Reading a minibinder interface on 5-formyltetrahydrofolate cyclo-ligase

A phenylalanine in a loop, flanked by arginine and glycine, marks this site on 5-formyltetrahydrofolate cyclo-ligase from a gammaproteobacterium. A 64-residue binder meets the site with two helices, their connecting loop and an N-terminal tail. Every structure and binding outcome here comes from computation, with nothing measured.

Target: MKALRASLRRRREQLPPALVSARSATIARSLWQLPMLARCRRIACYEAVDGEVDCASFMAAALARGRRIYLPVVHGRSLVFAPWHPGLPMARNRFGIPEPATDPATWLRGTQLDVVLTPLVAFDADGRRLGMGGGFYDRSFAFTRQRGRWRRPLLIGLAHEFQCVASLPDRSWDVGMHAVVTESGVRLF

Starting binder: REIIDFADLKEQREFSRIMIRKPYDLIEEFGDEDGEVTDEDLDKMEKINNKASDELKEELKENR

A model of the two together, with the target as the first chain:
Amino acid sequence: MKALRASLRRRREQLPPALVSARSATIARSLWQLPMLARCRRIACYEAVDGEVDCASFMAAALARGRRIYLPVVHGRSLVFAPWHPGLPMARNRFGIPEPATDPATWLRGTQLDVVLTPLVAFDADGRRLGMGGGFYDRSFAFTRQRGRWRRPLLIGLAHEFQCVASLPDRSWDVGMHAVVTESGVRLF
Amino acid sequence: REIIDFADLKEQREFSRIMIRKPYDLIEEFGDEDGEVTDEDLDKMEKINNKASDELKEELKENR
């Protein structure tokens, strides 16, 4: 799994910036056409790096439509979610990584979100996700594995089509996705 | 927590791009086949990342 992760990371990083930009625009359009997002208020996004699908235009449009945007922040071995808007001051967390300089009392846990847009390294036809490692996503959304107890958040991967692989391992601690959106369209799981 | 003093949005984006990536590189180095790291590894990562963060902050100031 380390080798697959490294190989796909390198391939993603090597994508021409113009191609990433064009695909990101297509994916943002597809997201706005999803009925499941029509009534979502609290949306977690991410800051794209290394050829990841860029959701910046989606974030701006969401704010303009009165939605609230949150970014993931490392908290222990999991994630919490800080409110974000353009121009917000940044502070360093315990790992020296920039995070929104907002009052931690305003930060949300995953249970309080309607939708989570997440990057990934690979996905398969069953909605299994291979992330960057460390297990932060899986620990943060482990509660969604309790079928029937939580209907939110909807976990939506944003990816390039080449990141679809034939099969990923099915591990008991892995948290899958409800959908993936690529430049080729939407997959529901 | 200390607010980071950036000269402009371009400097902020460059700092963020570099620093957001670093834990992923360290997880690839320290992690097992599943990408799991120990608490001891996290402590090492914290030291490495904070050193890199301080150095990058100073480098960006010098380039202003």
């Amino acid at each position: 799994m380390k080798a697959l992760r490294a190989s796909l990371r390198r391939r993603r990083e090597q994508l021409p910036p113009a191609l990433v930009s064009a695909r990101s625009a297509t994916i943002a359009r597809s997201l706005w056409q999803l009925p499941m997002l029509a009534r979502c208020r609290r949306i977690a996004c991410y800051e794209a790096v290394d050829g990841e699908v860029d959701c910046a235009s989606f974030m701006a449009a969401a704010l303009a439509r009165g939605r609230r945007i949150y970014l993931p922040v490392v908290h222990g071995r999991s994630l919490v979610f800080a409110p974000w808007h353009p121009g917000l001051p940044m502070a360093r967390n315990r790992f020296g990584i920039p995070e929104p300089a907002t009052d931690p009392a305003t930060w949300l846990r995953g249970t309080q979100l309607d939708v989570v847009l997440t990057p990934l390294v690979a996905f398969d036809a069953d909605g299994r996700r291979l992330g960057m490692g460390g297990g932060f996503y899986d620990r943060s959304f482990a509660f969604t594995r309790q079928r029937g107890r939580w209907r939110r958040p909807l976990l939506i991967g944003l990816a390039h089509e080449f990141q679809c692989v034939a099969s990923l391992p099915d591990r008991s601690w892995d948290v899958g996705m409800h959908a993936v959106v690529t430049e080729s369209g939407v997959r529901l799981f | 927590r200390e607010i980071i003093d950036f000269a402009d949005l371009k400097e902020q984006r460059e700092f963020s791009r570099i620093m957001i990536r670093k834990p992923y590189d360290l997880i690839e180095e320290f992690g097992d086949e599943d990408g799991e790291v120990t608490d001891e590894d996290l402590d090492k990562m914290e030291k490495i990342n904070n050193k890199a963060s301080d150095e990058l902050k100073e480098e960006l100031k010098e380039n202003r």

Each trial makes substitutions in the current lead, initially the starting binder, and is judged against it.

Trial 1. Binder Glu2 pairs with target Arg92, Tyr24 rests on target Met132, and Glu36 pairs with target Arg77 and Arg139. What does p.Glu2Phe + p.Tyr24His + p.Glu36Val do? Result: It is expected to hurt greatly, and no reliable complex emerges. Removing acids that face arginines may contribute.

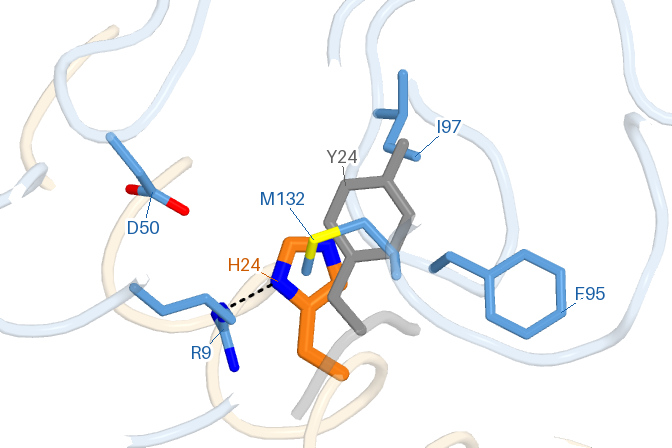
p.Tyr24His near target Arg9 and Met132, with the old side chain gray, the new one orange and target residues blue. Each close-up shows one of several predicted models, with close polar atoms joined by dashes; only those that persist from model to model count as bonds in the text.

Trial 2. Binder Ile27 lies against target Gly133 and Gly134, Leu42 against target Arg77 and Phe95, and Ser53 hydrogen-bonds to target Arg92 and Gly96. How does p.Ile27His + p.Leu42Met + p.Ser53Gln fare? Result: The set is expected to hurt badly. Its placement is uncertain, leaving no contacts to explain why.

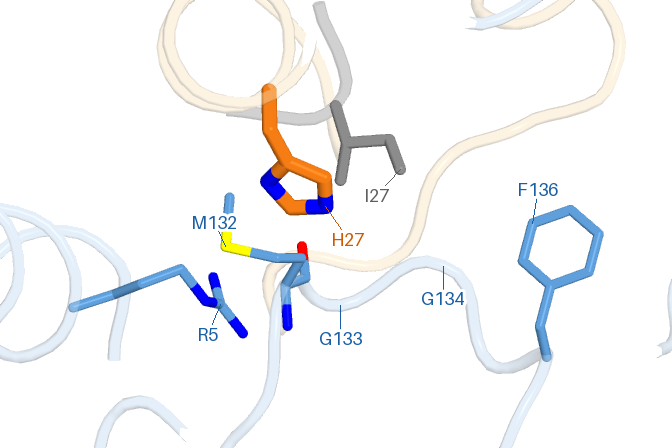
p.Ile27His near target Gly133, Gly134 and Phe136.

Trial 3. Binder Arg17 only grazes target Val49, while Leu42 sits against target Arg77 and Phe95. What follows from p.Arg17Val + p.Leu42Asn? Result: Both together are expected to hurt severely, with no dependable docking. Polar asparagine may be a poor partner for the aromatic ring.

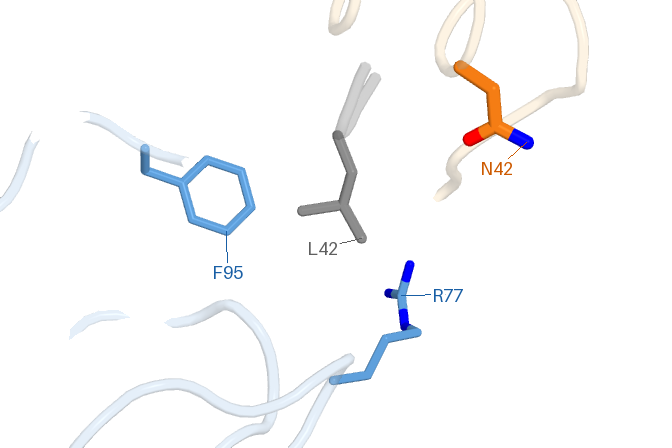
p.Leu42Asn, overlaid on the earlier pose, near target Arg77 and Phe95.

Trial 4. Binder Asp43 brushes target Arg94, and Ser53 bonds to target Arg92 and Gly96. What about p.Asp43Ser + p.Ser53His? Result: This is expected to help greatly and becomes the current lead. His53 keeps the hydrogen bond to the Gly96 backbone and lies against both Gly96 and Arg92, while Ser43 makes no lasting contact. The ring's broader surface is a plausible cause, though neither substitution is tested alone.

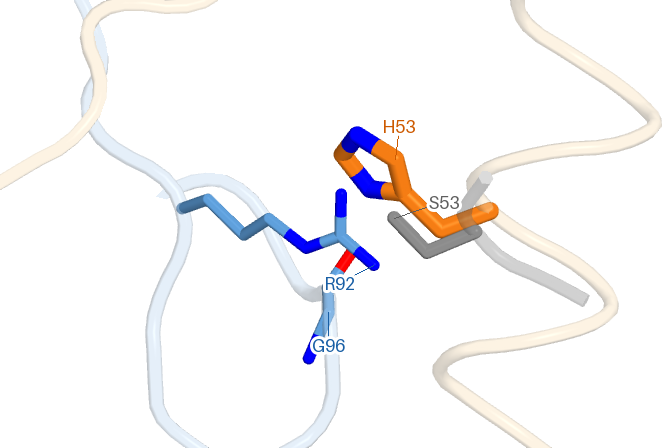
p.Ser53His near target Arg92 and Gly96.

Trial 5. Binder Asp25 forms a salt bridge with target Arg9, and the Val37 backbone bonds to target Arg77. Where does p.Asp25Asn + p.Val37Pro lead? Result: The pair is expected to hurt sharply, and the binder cannot be placed with confidence. Asparagine drops the charge, and proline may distort the connecting loop.

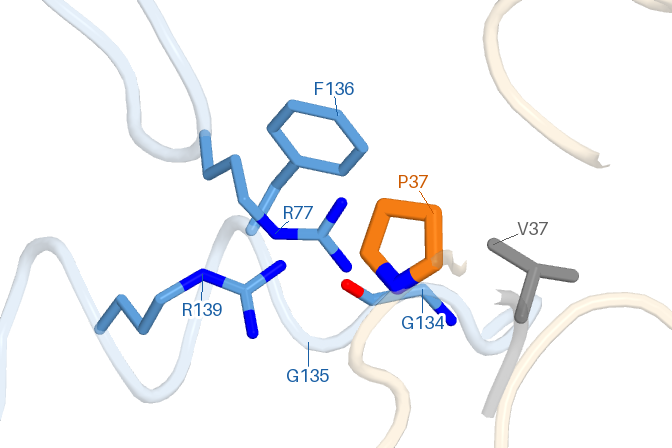
p.Val37Pro, overlaid on the earlier pose, near target Arg77 and Gly134.

Trial 6. Binder Ile4 bonds backbone to backbone with target Met90 and nestles against target Ala91, Arg92 and Pro98; Arg17 grazes target Val49. What comes of p.Ile4Thr + p.Arg17His? Result: It is expected to hurt a great deal, yielding no trustworthy complex. Threonine's hydroxyl may suit this largely nonpolar contact poorly.

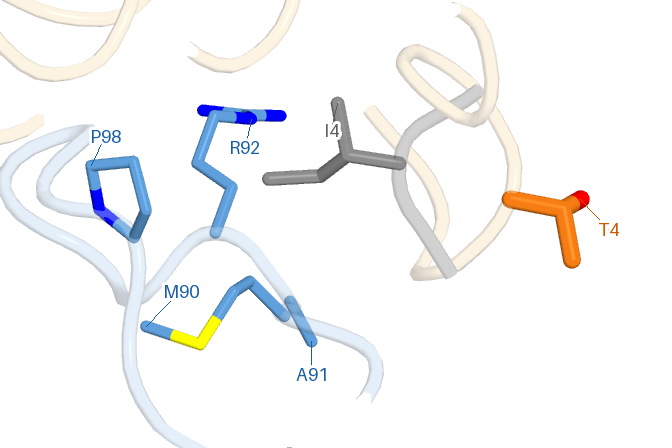
p.Ile4Thr near target Met90, Ala91, Arg92 and Pro98.

Trial 7. Binder Tyr24 touches target Met132 and Arg9, Glu36 now just skims target Arg139, and Lys57 lies near the similarly charged target Arg92. How does p.Tyr24Arg + p.Glu36Lys + p.Lys57Glu compare? Result: These are expected to hurt heavily, and docking is unresolved. Positive charges at 24 and 36, near target arginines, may outweigh any relief at 57.

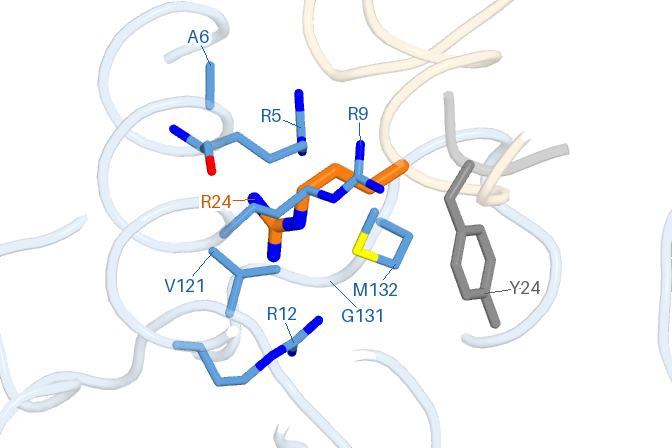
p.Tyr24Arg, overlaid on the earlier pose, near target Arg5, Arg9 and Met132.

Trial 8. Binder Ile20 touches target Glu47 and Val49, and Pro23 touches target Ile97. Binder Arg21 pairs with target Glu13 and Asp50 but sits near target Arg9 and Arg10. What happens with p.Ile20Leu + p.Arg21Ile + p.Pro23Leu? Result: The trio is expected to help greatly and takes over as the current lead. Leu20 meets target Val49 and Ile97, Ile21 meets Val49 and Asp50, and Leu23 reaches Phe95 as well as Ile97. Wider nonpolar contact and removing a proline from the helix may both contribute.

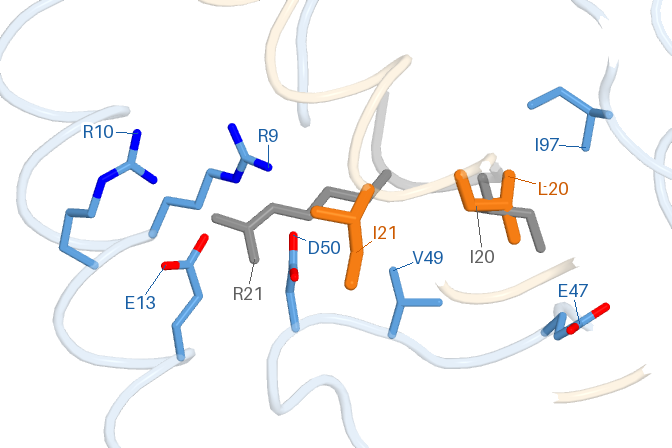
p.Arg21Ile and p.Ile20Leu near target Arg9, Val49, Asp50 and Ile97.

Trial 9. Binder Met19 touches target Ile97, Asp34 pairs with target Arg171, and Leu42 contacts target Arg77 and Phe95. What is the effect of p.Met19Phe + p.Asp34Glu + p.Leu42Tyr? Result: It is expected to hurt substantially. Phe19 adds target Gly96, Glu34 keeps the salt bridge but loses close packing, and Tyr42 trades target Arg77 for Phe136. The bulkier side chains may shift the fit, as contacts elsewhere also disappear.

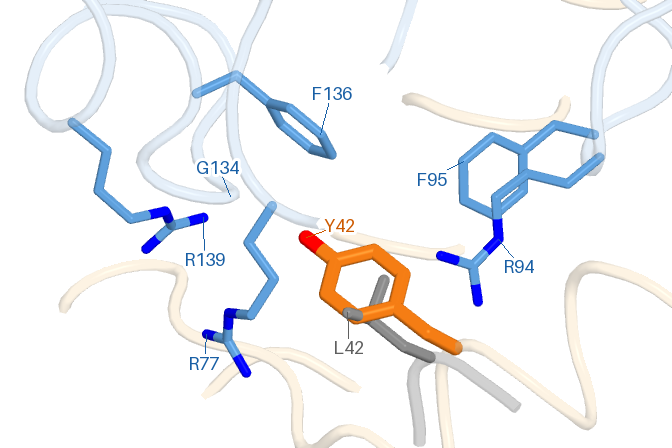
p.Leu42Tyr near target Arg77, Phe95 and Phe136.

Trial 10. Binder Ile3 lightly touches target Pro89 and its neighbors, while His53 covers target Arg92 and Gly96. What does p.Ile3Phe + p.His53Gln bring? Result: The change is expected to hurt markedly. Phe3 settles against target Pro89 and Ala101, and Gln53 keeps histidine's contacts while adding a hydrogen bond to Arg92. These contacts do not explain the decline.

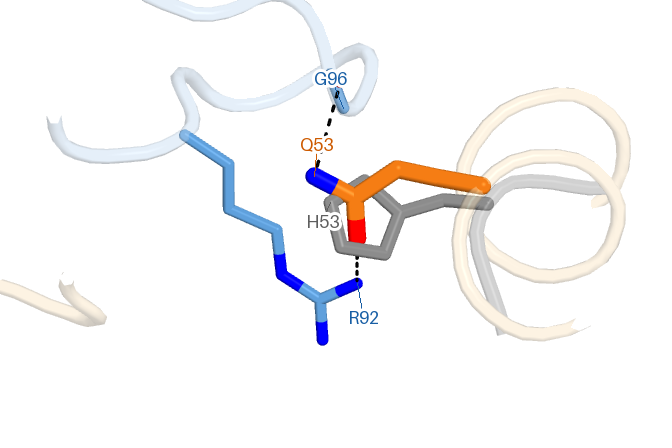
p.His53Gln near target Arg92 and Gly96.

Trial 11. Binder Gln12 touches target Met90, Tyr24 contacts target Arg9, Val49 and Met132, and Asn49 bonds to the target Phe95 backbone. How does p.Gln12Val + p.Tyr24Phe + p.Asn49Val turn out? Result: The combination is expected to hurt badly. All three new residues touch the target, but the hydrogen bonds to Arg9 and Phe95 vanish. Later trials tolerate losing the Phe95 bond, so the cause is unclear.

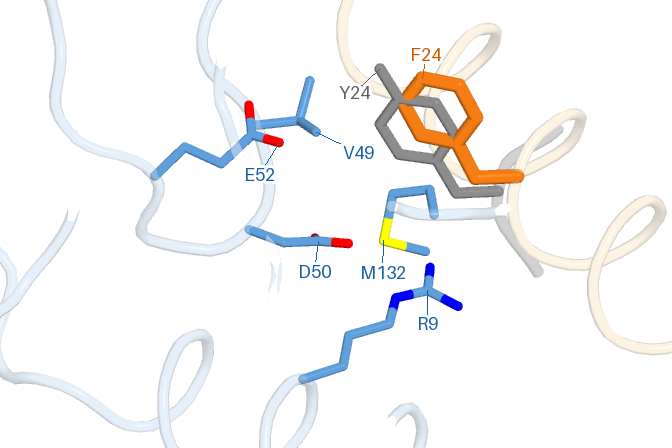
p.Tyr24Phe near target Arg9, Val49 and Met132.

Trial 12. Binder Ser16 touches target Pro98, Leu20 touches target Val49 and Ile97, and Leu23 touches target Phe95 and Ile97. What of p.Ser16Arg + p.Leu20Ile + p.Leu23Phe? Result: This is expected to help and is carried forward as the current lead. Arg16 pairs with target Glu47, lies along Met90 and Pro98, and bonds to the Pro98 backbone. Ile20 returns to target Glu47 and Val49, and Phe23 extends to Phe136. The charge pair and larger aromatic cluster probably outweigh the contacts binder Glu2 loses with target Arg92.

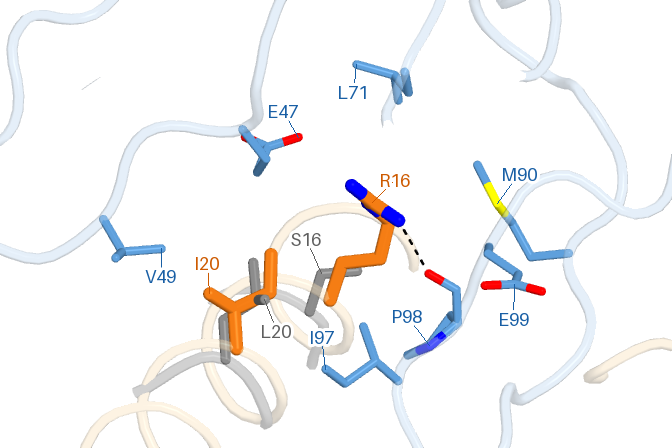
p.Ser16Arg and p.Leu20Ile near target Glu47, Val49, Met90 and Pro98.

Trial 13. Binder Met19 spans target Gly96 to Pro98, Ile21 touches target Val49 and Asp50, and Gly35 bonds to the target Gly134 backbone. What results from p.Met19Ser + p.Ile21Phe + p.Gly35Asn? Result: They are expected to hurt considerably. Ser19 retains only Ile97, and Phe21 only Asp50. Asn35 gains bonds to target Arg5 and Gly135, but nearby binder residues release target Lys2. Thinner packing and a rearranged loop may be responsible.

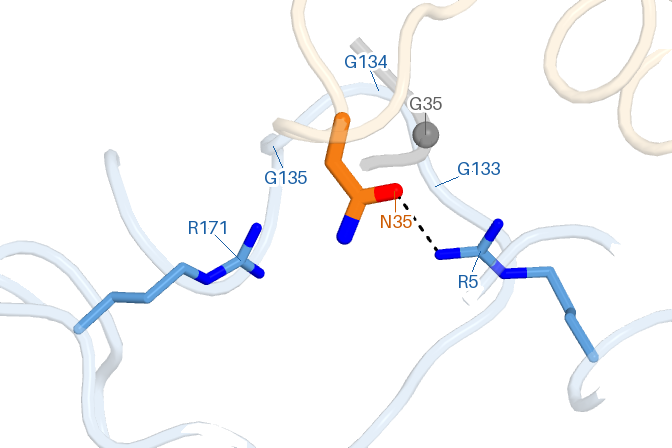
p.Gly35Asn near target Arg5, Gly134 and Gly135.

Trial 14. Binder Asp25 pairs with target Arg9, Glu33 bonds to the target Lys2 backbone, and Leu42 contacts target Arg77 and Phe95. How does p.Asp25Asn + p.Glu33Arg + p.Leu42Asn do? Result: It is expected to hurt greatly. Asn25 holds Arg9 by a hydrogen bond alone, Arg33 finds no steady partner, and Asn42 loses Arg77. Less negative charge facing this basic region is a possible reason.

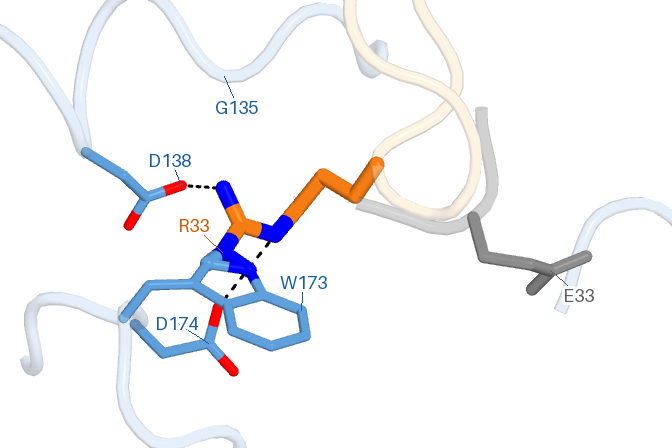
p.Glu33Arg, with the old binder overlaid on the new pose, near target Asp138 and Trp173.

Trial 15. Binder Phe23 contacts target Phe95, Ile97 and Phe136, Asp25 pairs with target Arg9, and Val37 bonds to target Arg77. What does p.Phe23Leu + p.Asp25Met + p.Val37Glu change? Result: The set is expected to hurt severely. Leu23 loses Phe136 and Met25 leaves Arg9. Glu37 keeps its backbone bond and touches target Gly134, but the loop's backbone bonds to target Lys2 and Gly134 break. These losses may add up.

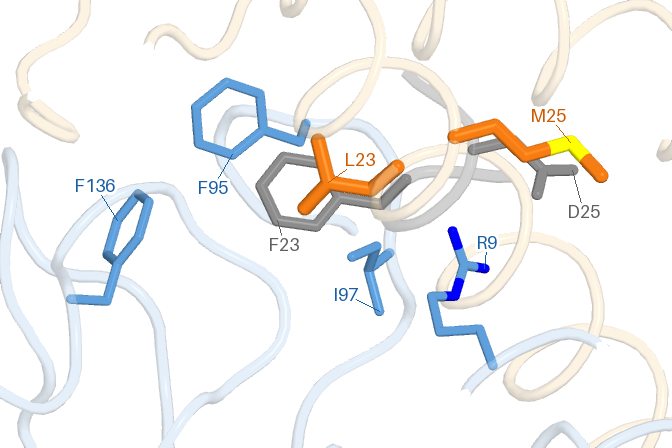
p.Phe23Leu and p.Asp25Met near target Arg9, Phe95, Ile97 and Phe136.

Trial 16. Binder Arg1 touches target Ala91, Ile21 touches target Val49 and Asp50, and Asn49 bonds to target Phe95. Where does p.Arg1Met + p.Ile21Arg + p.Asn49Met land? Result: It is expected to make little difference, and the current lead stays. Met1 only brushes Ala91, Arg21 pairs with Asp50, and Met49 rests on target Phe95 and Ile97. Polar and nonpolar contacts may be trading evenly.

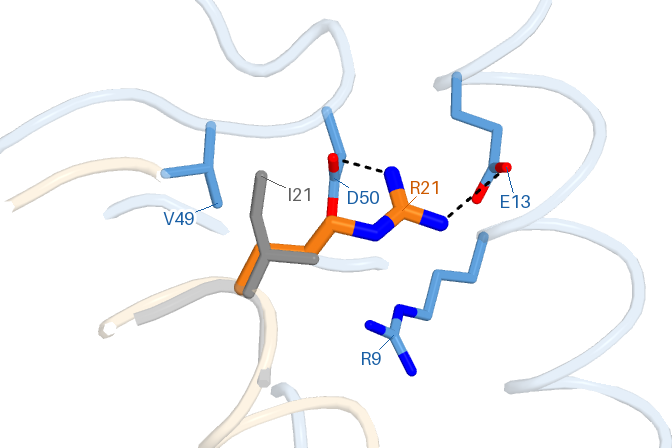
p.Ile21Arg near target Val49 and Asp50.

Trial 17. Binder Ile4 contacts target Met90 through Arg92 and Pro98, Ile21 touches target Val49 and Asp50, and Tyr24 touches target Val49 and Met132. What follows p.Ile4Val + p.Ile21His + p.Tyr24Glu? Result: No appreciable change is expected, so the current lead remains. Val4 keeps the backbone bond with less packing, His21 bonds to target Arg9, Glu13 and Asp50, and Glu24 pairs with Arg9 but approaches target Asp50 and Glu52. Gains and losses apparently cancel.

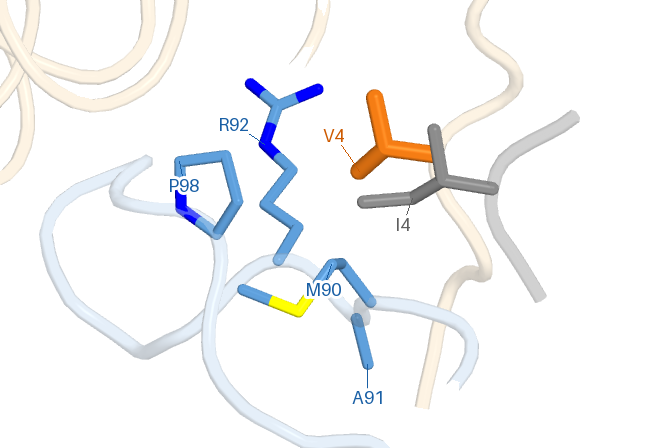
p.Ile4Val near target Met90, Ala91, Arg92 and Pro98.

Trial 18. Binder Arg17 now pairs with target Glu47 and touches Val49, Asp25 pairs with target Arg9, and Asn49 bonds to target Phe95. How does p.Arg17Lys + p.Asp25Gln + p.Asn49Met fare? Result: The expected effect is negligible, and the current lead is kept. Lys17 packs without the salt bridge, Gln25 scarcely reaches Arg9, and Met49 covers target Phe95 and Ile97. Neither bridge seems essential here, perhaps because binder Glu2 regains target Arg92.

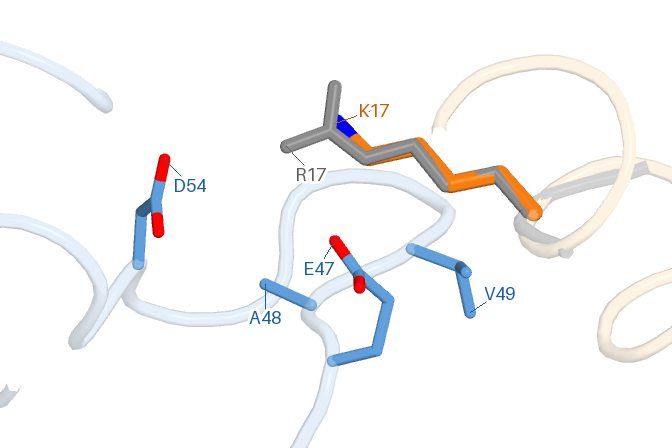
p.Arg17Lys near target Glu47 and Val49.

The best design comes from trial 12. It carries p.Ser16Arg + p.Arg21Ile + p.Pro23Phe + p.Asp43Ser + p.Ser53His, has a confidently modelled interface, and is predicted to bind far better than the start.

Final binder: REIIDFADLKEQREFRRIMIIKFYDLIEEFGDEDGEVTDEDLSKMEKINNKAHDELKEELKENR

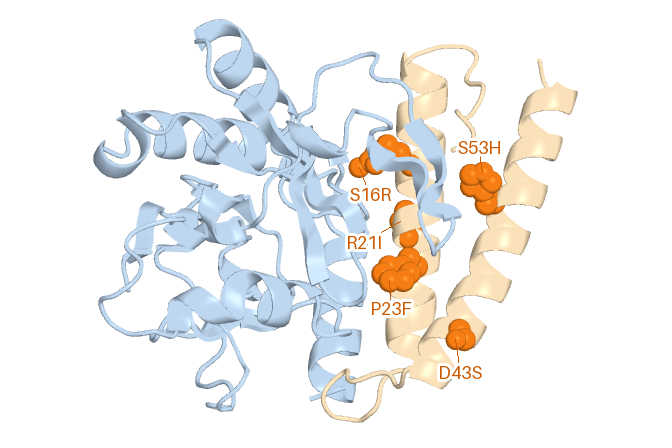
The final complex, target pale blue and binder pale orange, with side chains that differ from the start as orange spheres.

The predictions favor nonpolar cover over target Phe95, Ile97, Pro98 and Val49, supplied by binder Met19, Ile20, Phe23 and Leu42, with isoleucine or valine at binder position 4. They also favor binder Arg16 toward target Glu47, His53 against target Arg92 and Gly96, and an acidic connecting loop whose backbone meets target Lys2, Arg77 and Gly134. Binder positions 21, 24, 25 and 49 accept some alternatives. Since substitutions always come in groups, the cautions are tentative: avoid positive charge at binder positions 24, 33 and 36, glutamine at 53, and replacing Leu42, Gly35 or Val37.